Nanobody design against a Gemella immunoglobulin-like domain

The target is an immunoglobulin-like domain-containing protein from Gemella, and the sequence used may represent a single domain of it. The binding site is an acidic surface made largely of loops and strands. The binder is a nanobody (VHH).

Target sequence: MERRLERTFYFIIPENATIKVGEDLDLGKDGIIARKAGHSYLDDLIIEGEVDNTKPGTYELVYKVTIDNKEHKRKRLITVVDENV

Starting nanobody: QVQLQESGGGLVQAGGSLRLSCAASGRTISNYDVGWFRQAPGKEREFVAAITASGRTTKYVDSVKGRFTISRDNSKNTVYLEMNSLKPEDTAVYYCGARRQRVSHNFDEENFDYWGQGTQVTVSS

Folding the sequences together gives this model.
Amino acid sequence: MERRLERTFYFIIPENATIKVGEDLDLGKDGIIARKAGHSYLDDLIIEGEVDNTKPGTYELVYKVTIDNKEHKRKRLITVVDENV
Amino acid sequence: QVQLQESGGGLVQAGGSLRLSCAASGRTISNYDVGWFRQAPGKEREFVAAITASGRTTKYVDSVKGRFTISRDNSKNTVYLEMNSLKPEDTAVYYCGARRQRVSHNFDEENFDYWGQGTQVTVSS
């Protein structure tokens, strides 16, 4: 029965998001967990990609962490929408 | 916690060059957008230049475009401001600041949570 201790690896990123043109979003604040065997690797997190919040479209970000010489990646999509209200 | 230390300031003749360094400790700055700001006596602090954590986007105030270059070297945990063709009006205390990565590329001063103590740049005519 080894599953719980060996399954203490968590790499969780925030869900995909939709923002309006001109709206801001902090990409590295809440909702990120990068842990293995009780040790946090958040200080080693790299977020690749950028979002242009002035142009409607879908932007891809890649959240990366390297643990024990292995790279772990998670993709996040940010959609910018033009809403005339 | 990110601790920032500027260096490389000094006295230089107009037309000269300086390279400022913003060295980080406590944490890597690879996850942070970094900006340079400056404050001359009797004036408000003004934005000079910024570079995103990814390094893909740089932004400069118009008065320094073509003369200043911001860059980052994450292996040294350091951001640089290369200043060429310096003018007396560039005289100020230069501060580096760091903010967590954000969507906006406005680099508003209030979104910077960590600041160095500043380094003096003096350009004589």

All structures and effects on binding are computational predictions, and none has been measured. Numbering is sequential along each chain and follows no antibody scheme.

In the starting design, CDR1 meets target D43 and L45, CDR2 gathers around target E50, and CDR3 runs along the target's D24 to L27 loop. Each candidate alters the nanobody and is compared with the template, the best design up to that point.

Candidate 1. In terms of predicted binding, R102I is a large step backward from the template. R102 in CDR3 forms salt bridges with target D24 and D26, and with isoleucine there the nanobody cannot be placed reliably. Removing a positive charge from these neighboring acids is a likely cause.

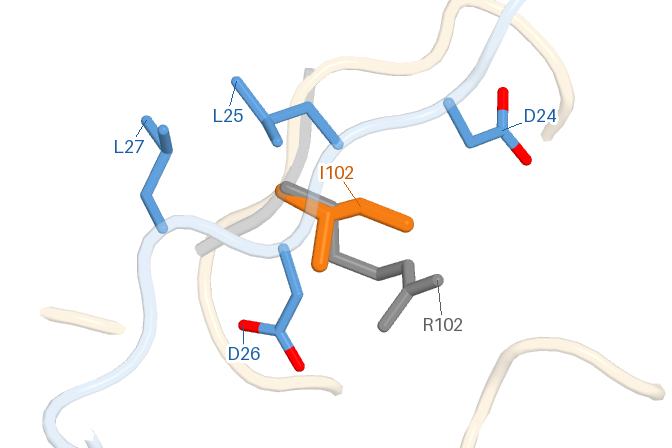
R102I beside target D24, L25, D26 and L27, with the old side chain gray, the new one orange and target residues blue. In every panel, a dashed line is a polar contact in that particular model; the text counts only contacts that most of the models share.

Candidate 2. R102Y is predicted to be strongly unfavorable for binding. Again no dependable binding geometry emerges. Tyrosine is large and can donate a hydrogen bond, but in this template neither property appears to replace the arginine's charge against target D24 and D26.

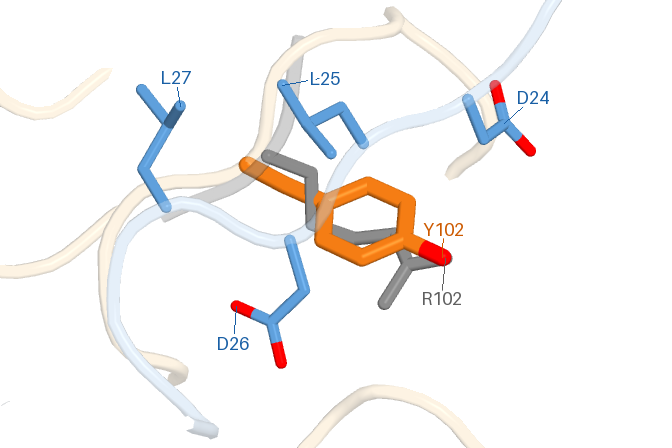
R102Y with target D24, L25, D26 and L27.

Candidate 3. When S30H is introduced into the template, modelled binding is essentially unchanged. S30 in CDR1 only grazes target I46, whereas histidine rests against target D44 and I46 and hydrogen-bonds to the backbone of D43 and L45. Nanobody T28 also gains a hydrogen bond, while V103 loses contact with target I19. The added contacts bring no net benefit, and S30 is kept.

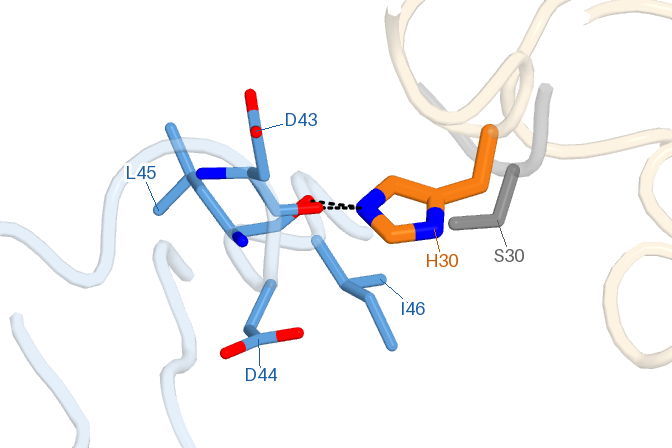
S30H near target D43, D44, L45 and I46.

Candidate 4. The modelled interface after S54G is plausibly less stable. S54 in CDR2 lies against target E50 and hydrogen-bonds to it, while glycine hardly reaches it. The missing hydroxyl probably explains the loss, which a new contact between nanobody R100 and target G28 does not offset.

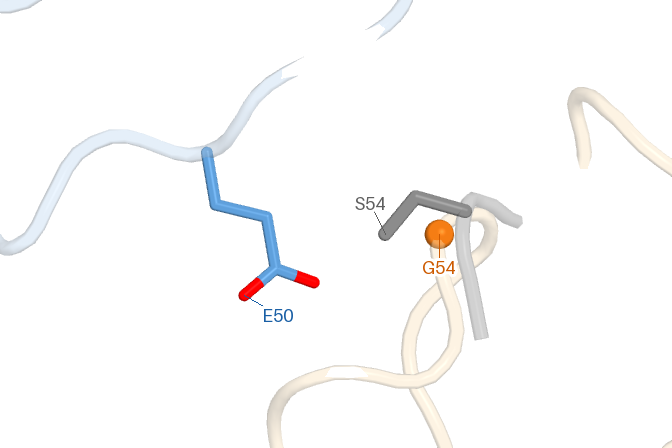
S54G next to target E50.

Candidate 5. For predicted binding, S104P is a major setback. S104 in CDR3 touches target D24 and hydrogen-bonds to it through the nanobody backbone. The proline variant has no well-defined placement, perhaps because proline lacks a backbone NH and restricts the shape of the loop.

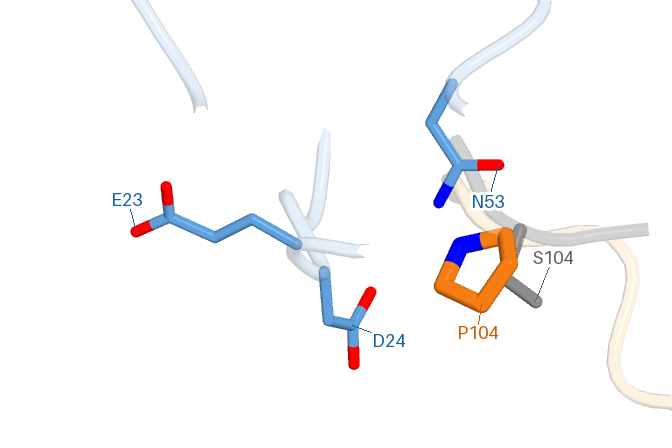
S104P with target E23, D24 and N53.

Candidate 6. The CDR3 combination R102I, V103T and N111R is predicted to be favorable for binding and becomes the template. I102 gives up the arginine's salt bridges and lies along target D24, L25 and D26. R111 forms a salt bridge with target D24, where N111 had no steady contact. T103 keeps valine's place among target I19, L25, L27 and V51, and adds hydrogen bonds to the backbone of target E23, L25 and N53. Nearby, nanobody S104 loses its hold on target D24.

R102I alone was strongly unfavorable, so its effect depends on context. R111 may supply the charge that position 102 gives up, but this candidate cannot apportion the gain among the changes.

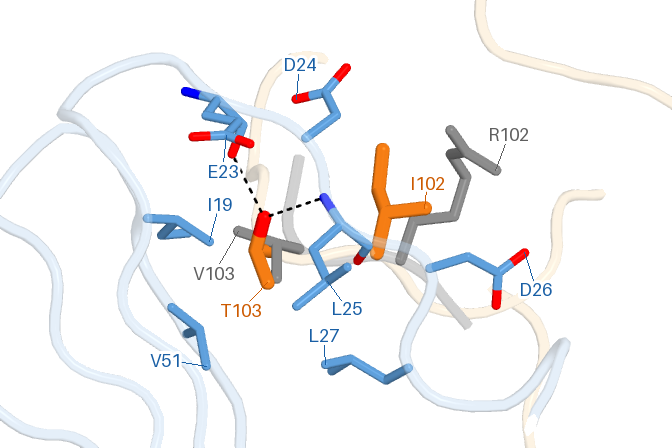
V103T and R102I among target I19, E23, D24, L25, D26, L27 and V51.

Candidate 7. When T52I, I102T and H105F are introduced together, predicted binding is greatly weakened. I52 still touches target E50 but cannot hydrogen-bond to it as threonine did. F105 stays against target D52 but lacks the histidine's bond to E50, and nanobody R56 and T57 lose their E50 bonds too. T102 trades isoleucine's contact along the target loop for a hydrogen bond to the L25 backbone. The thinning of the network around E50 is a plausible cause, although no single change can be blamed.

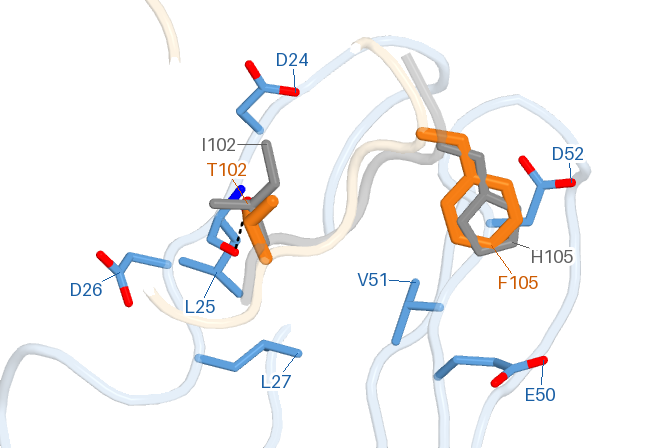
I102T and H105F with target D24 to L27 and E50 to D52.

Candidate 8. After R111Y, the modelled interface is plausibly much less stable. Tyrosine replaces the salt bridge to target D24 with a hydrogen bond. The salt bridge from nanobody R100 to target D26 also disappears, as do hydrogen bonds made by nanobody N31 and R56. This suggests that, with R102 gone, a neutral donor is a poor substitute for the charge at 111.

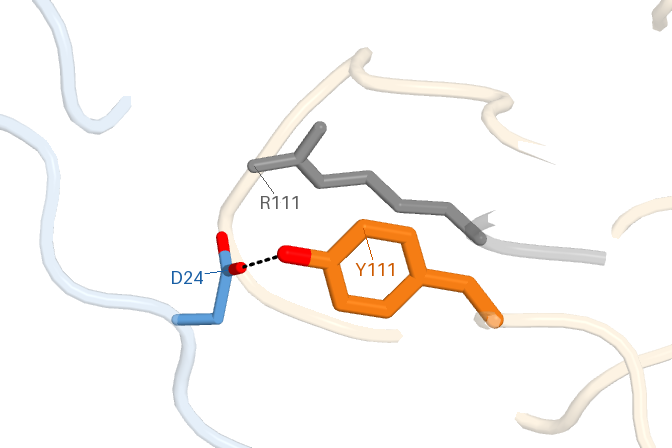
R111Y beside target D24.

Candidate 9. In terms of predicted binding, T52S with S54T and R111P falls far behind the template. The complex is too uncertain for contacts to be read. Both CDR2 changes retain a hydroxyl that could serve target E50, whereas proline cannot form the salt bridge to target D24. That makes R111P a natural suspect, though its effect is not isolated.

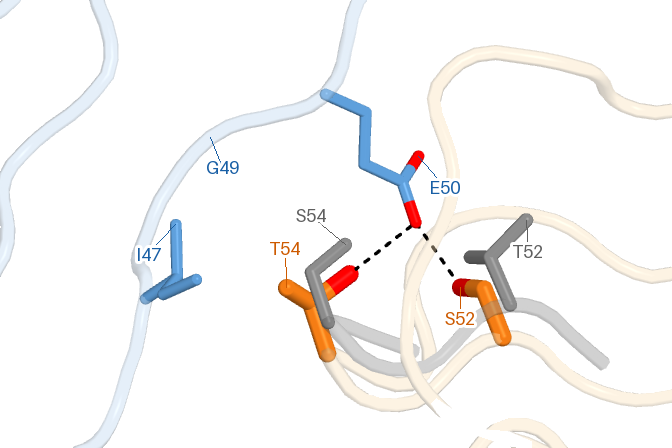
S54T and T52S near target I47, G49 and E50.

Candidate 10. S54T alone is predicted to be favorable for binding and is carried forward. Like serine, threonine touches target E50 and hydrogen-bonds to it. Nanobody Q101 shifts its hydrogen bond from the backbone of target G49 to that of I47, while nanobody R56 loses a bond to E50 and H105 leaves target D52. These contacts do not clearly explain the gain, though the branched side chain may hold the hydroxyl more steadily.

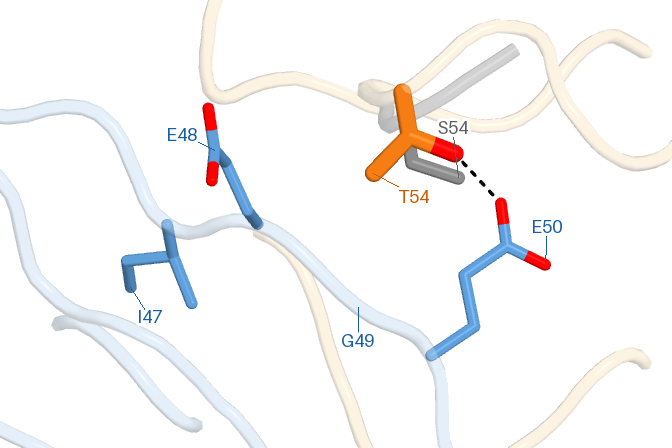
S54T with target I47, E48, G49 and E50.

Candidate 11. When H105L is introduced, modelled binding is improved, and this candidate becomes the template. The CDR3 histidine hydrogen-bonds to target E50, whereas leucine settles against target D52. Nanobody T54 and I102 lose some close contact with target E50 and D24, respectively. The histidine's bond is evidently dispensable here, and leucine may simply fit the neighboring surface better.

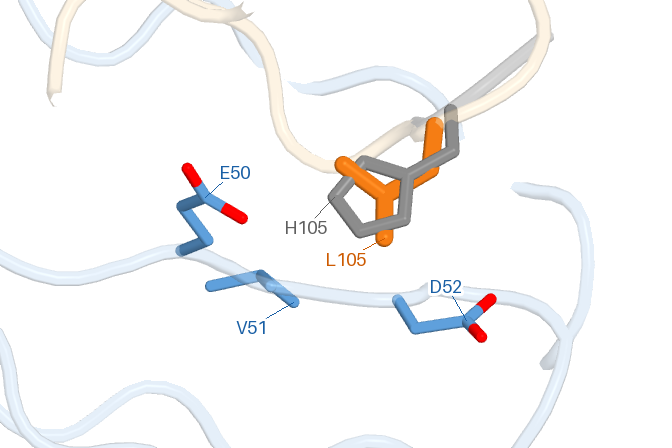
H105L beside target E50, V51 and D52.

Candidate 12. The modelled interface after T28K is plausibly as stable as before. T28 in CDR1 only brushes target D43, and lysine reaches D44 to form a salt bridge. An ion pair at the edge of the site may gain little over contact with water. The change is not kept.

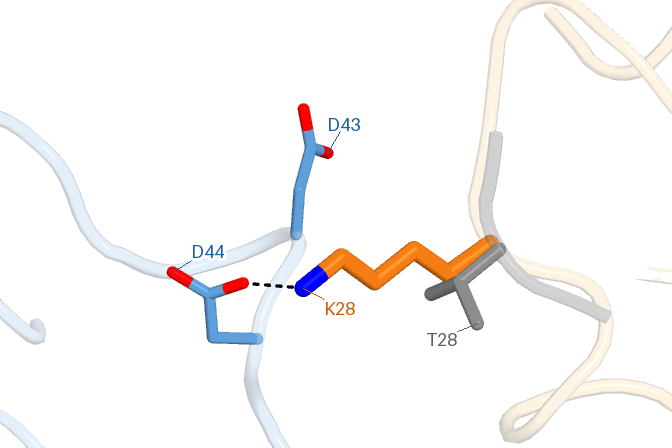
T28K near target D43 and D44.

Candidate 13. In terms of predicted binding, S104N is neither a gain nor a loss. In this template S104 makes only marginal contact with target D24, V51 and N53. Asparagine lies against D24 and N53 and hydrogen-bonds to D24, which may add little because nanobody R111 already engages that acid. Serine stays.

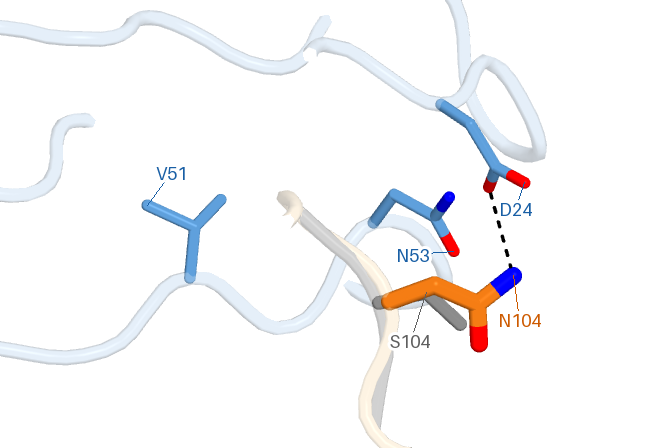
S104N with target D24, V51 and N53.

Candidate 14. I102K is predicted to be unfavorable for binding. Lysine exchanges isoleucine's contact with target L25 and D26 for a salt bridge to D26. Nanobody R100 loses its own bridge to that acid, and T103 loses a backbone hydrogen bond to target N53. With R100 and R111 already serving the loop's acids, another positive charge seems to compete for a partner while sacrificing a close fit.

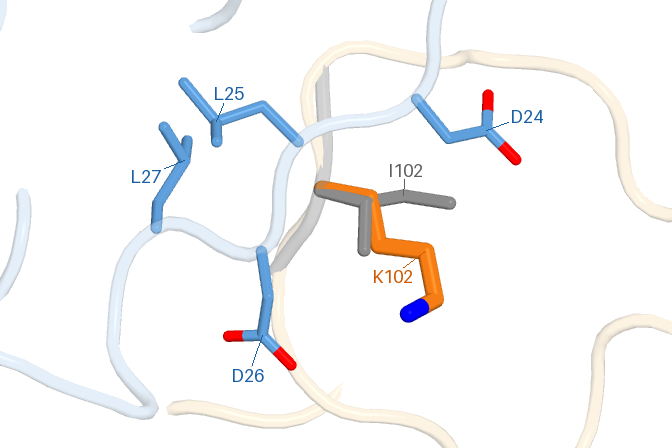
I102K with target D24, L25, D26 and L27.

Candidate 15. When R56L, T103L and S104E are introduced together, predicted binding is sharply weakened. No trustworthy arrangement is found, so any explanation is tentative. R56L removes a positive side chain from beside target E50. T103L places a larger residue with no hydroxyl among target I19, L25, L27 and V51, and S104E puts an acid near target D24. Any of these could contribute.

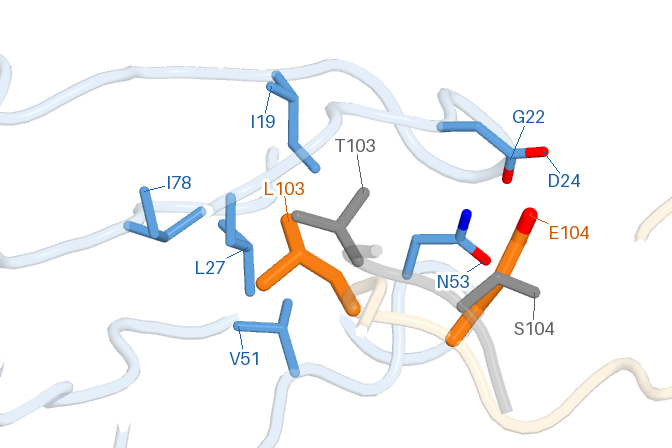
T103L and S104E, with the variant laid onto the earlier design's pose, among target I19, G22, D24, L27, V51, N53 and I78.

Candidate 16. After L105G, the modelled interface is plausibly less stable. Glycine gives up leucine's contact with target D52 and makes a backbone hydrogen bond to target N53. Nanobody R100 loses its salt bridge to target D26, and both R100 and Q101 gain contact with target G28. The leucine side chain may therefore help hold CDR3 in position as well as cover target surface.

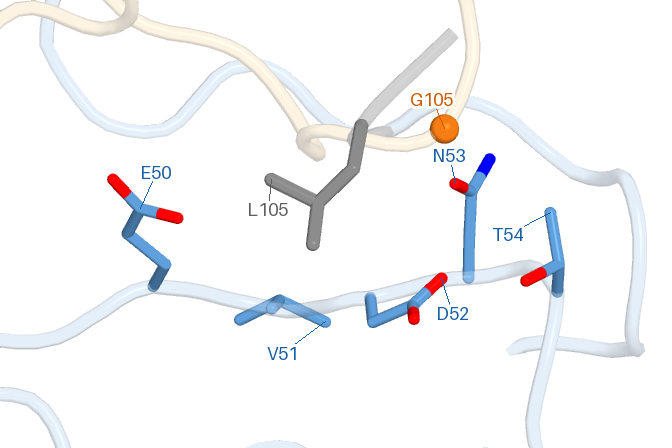
L105G with target E50, V51, D52, N53 and T54.

Candidate 17. For predicted binding, S30A with T54L and S104T is a step backward. A30, like serine, scarcely meets the target, and T104 gains a backbone hydrogen bond with target V51. L54 rests against target I46 and E48 but gives up threonine's hydrogen bond to E50. That loss echoes S54G and is a plausible cause, although the changes are not separated.

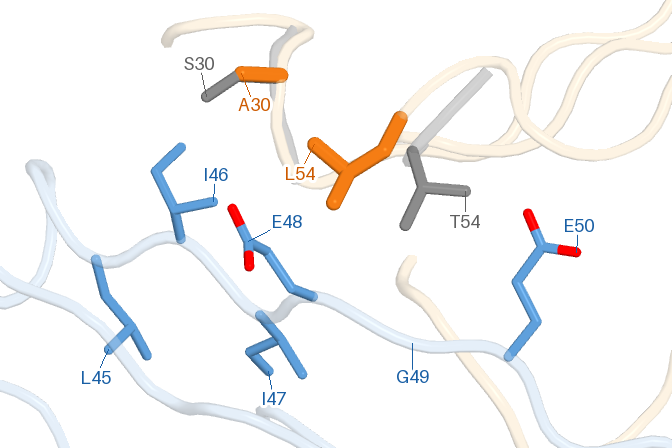
T54L and S30A along target L45 to E50.

Candidate 18. Q101E is predicted to be highly unfavorable for binding. The backbone pairing of this CDR3 position with target L27 survives, but the hydrogen bond to the target I47 backbone is lost, and nanobody R56 loses contact with target E50. Glutamate is similar in shape to glutamine, so the likely problems are its inability to donate that bond and its negative charge on an acidic surface.

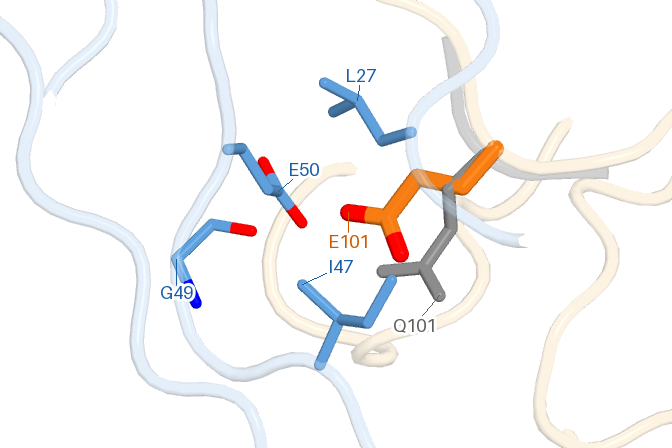
Q101E with target L27, I47, G49 and E50.

The best design overall is candidate 11, which carries S54T, R102I, V103T, H105L and N111R. It has a confidently modelled interface and is predicted to bind far better than the starting nanobody.

Final nanobody: QVQLQESGGGLVQAGGSLRLSCAASGRTISNYDVGWFRQAPGKEREFVAAITATGRTTKYVDSVKGRFTISRDNSKNTVYLEMNSLKPEDTAVYYCGARRQITSLNFDEERFDYWGQGTQVTVSS

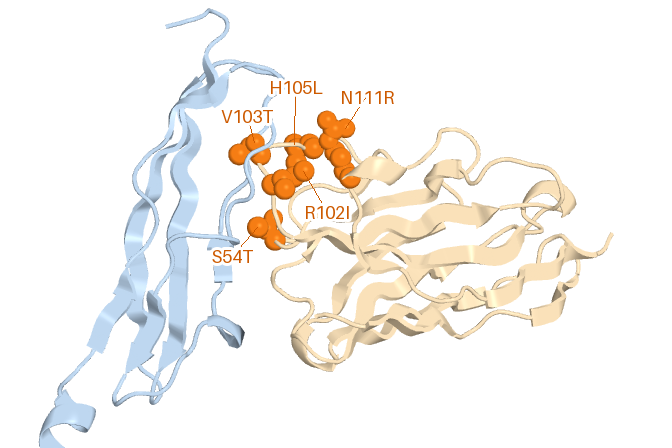
The whole final complex, with the target pale blue, the nanobody pale orange and side chains that differ from the start shown as orange spheres.

The predictions favor an interface centered on CDR3. Glutamine at 101 pairs with target L27 and bonds to the I47 backbone, while threonine at 103 sits among target I19, L25, L27 and V51 and bonds to the surrounding backbone. The target's D24 and D26 call for positive partners, supplied by nanobody R111 and R100. With those in place, isoleucine is preferred to lysine at 102. Leucine at 105, against target D52, is preferred to histidine or glycine.

In CDR2, the predictions favor hydroxyl side chains around target E50, with threonines at 52, 54 and 57 and R56 alongside. In CDR1, R27 and N31 maintain contact with target D43 and L45, and the extra polar contacts tried at 28 and 30, like those at 104, bring no predicted gain. Changes to avoid are an acid at 101, proline at 104, loss of the hydroxyl at 54, and any that leaves target D24 without a positive partner.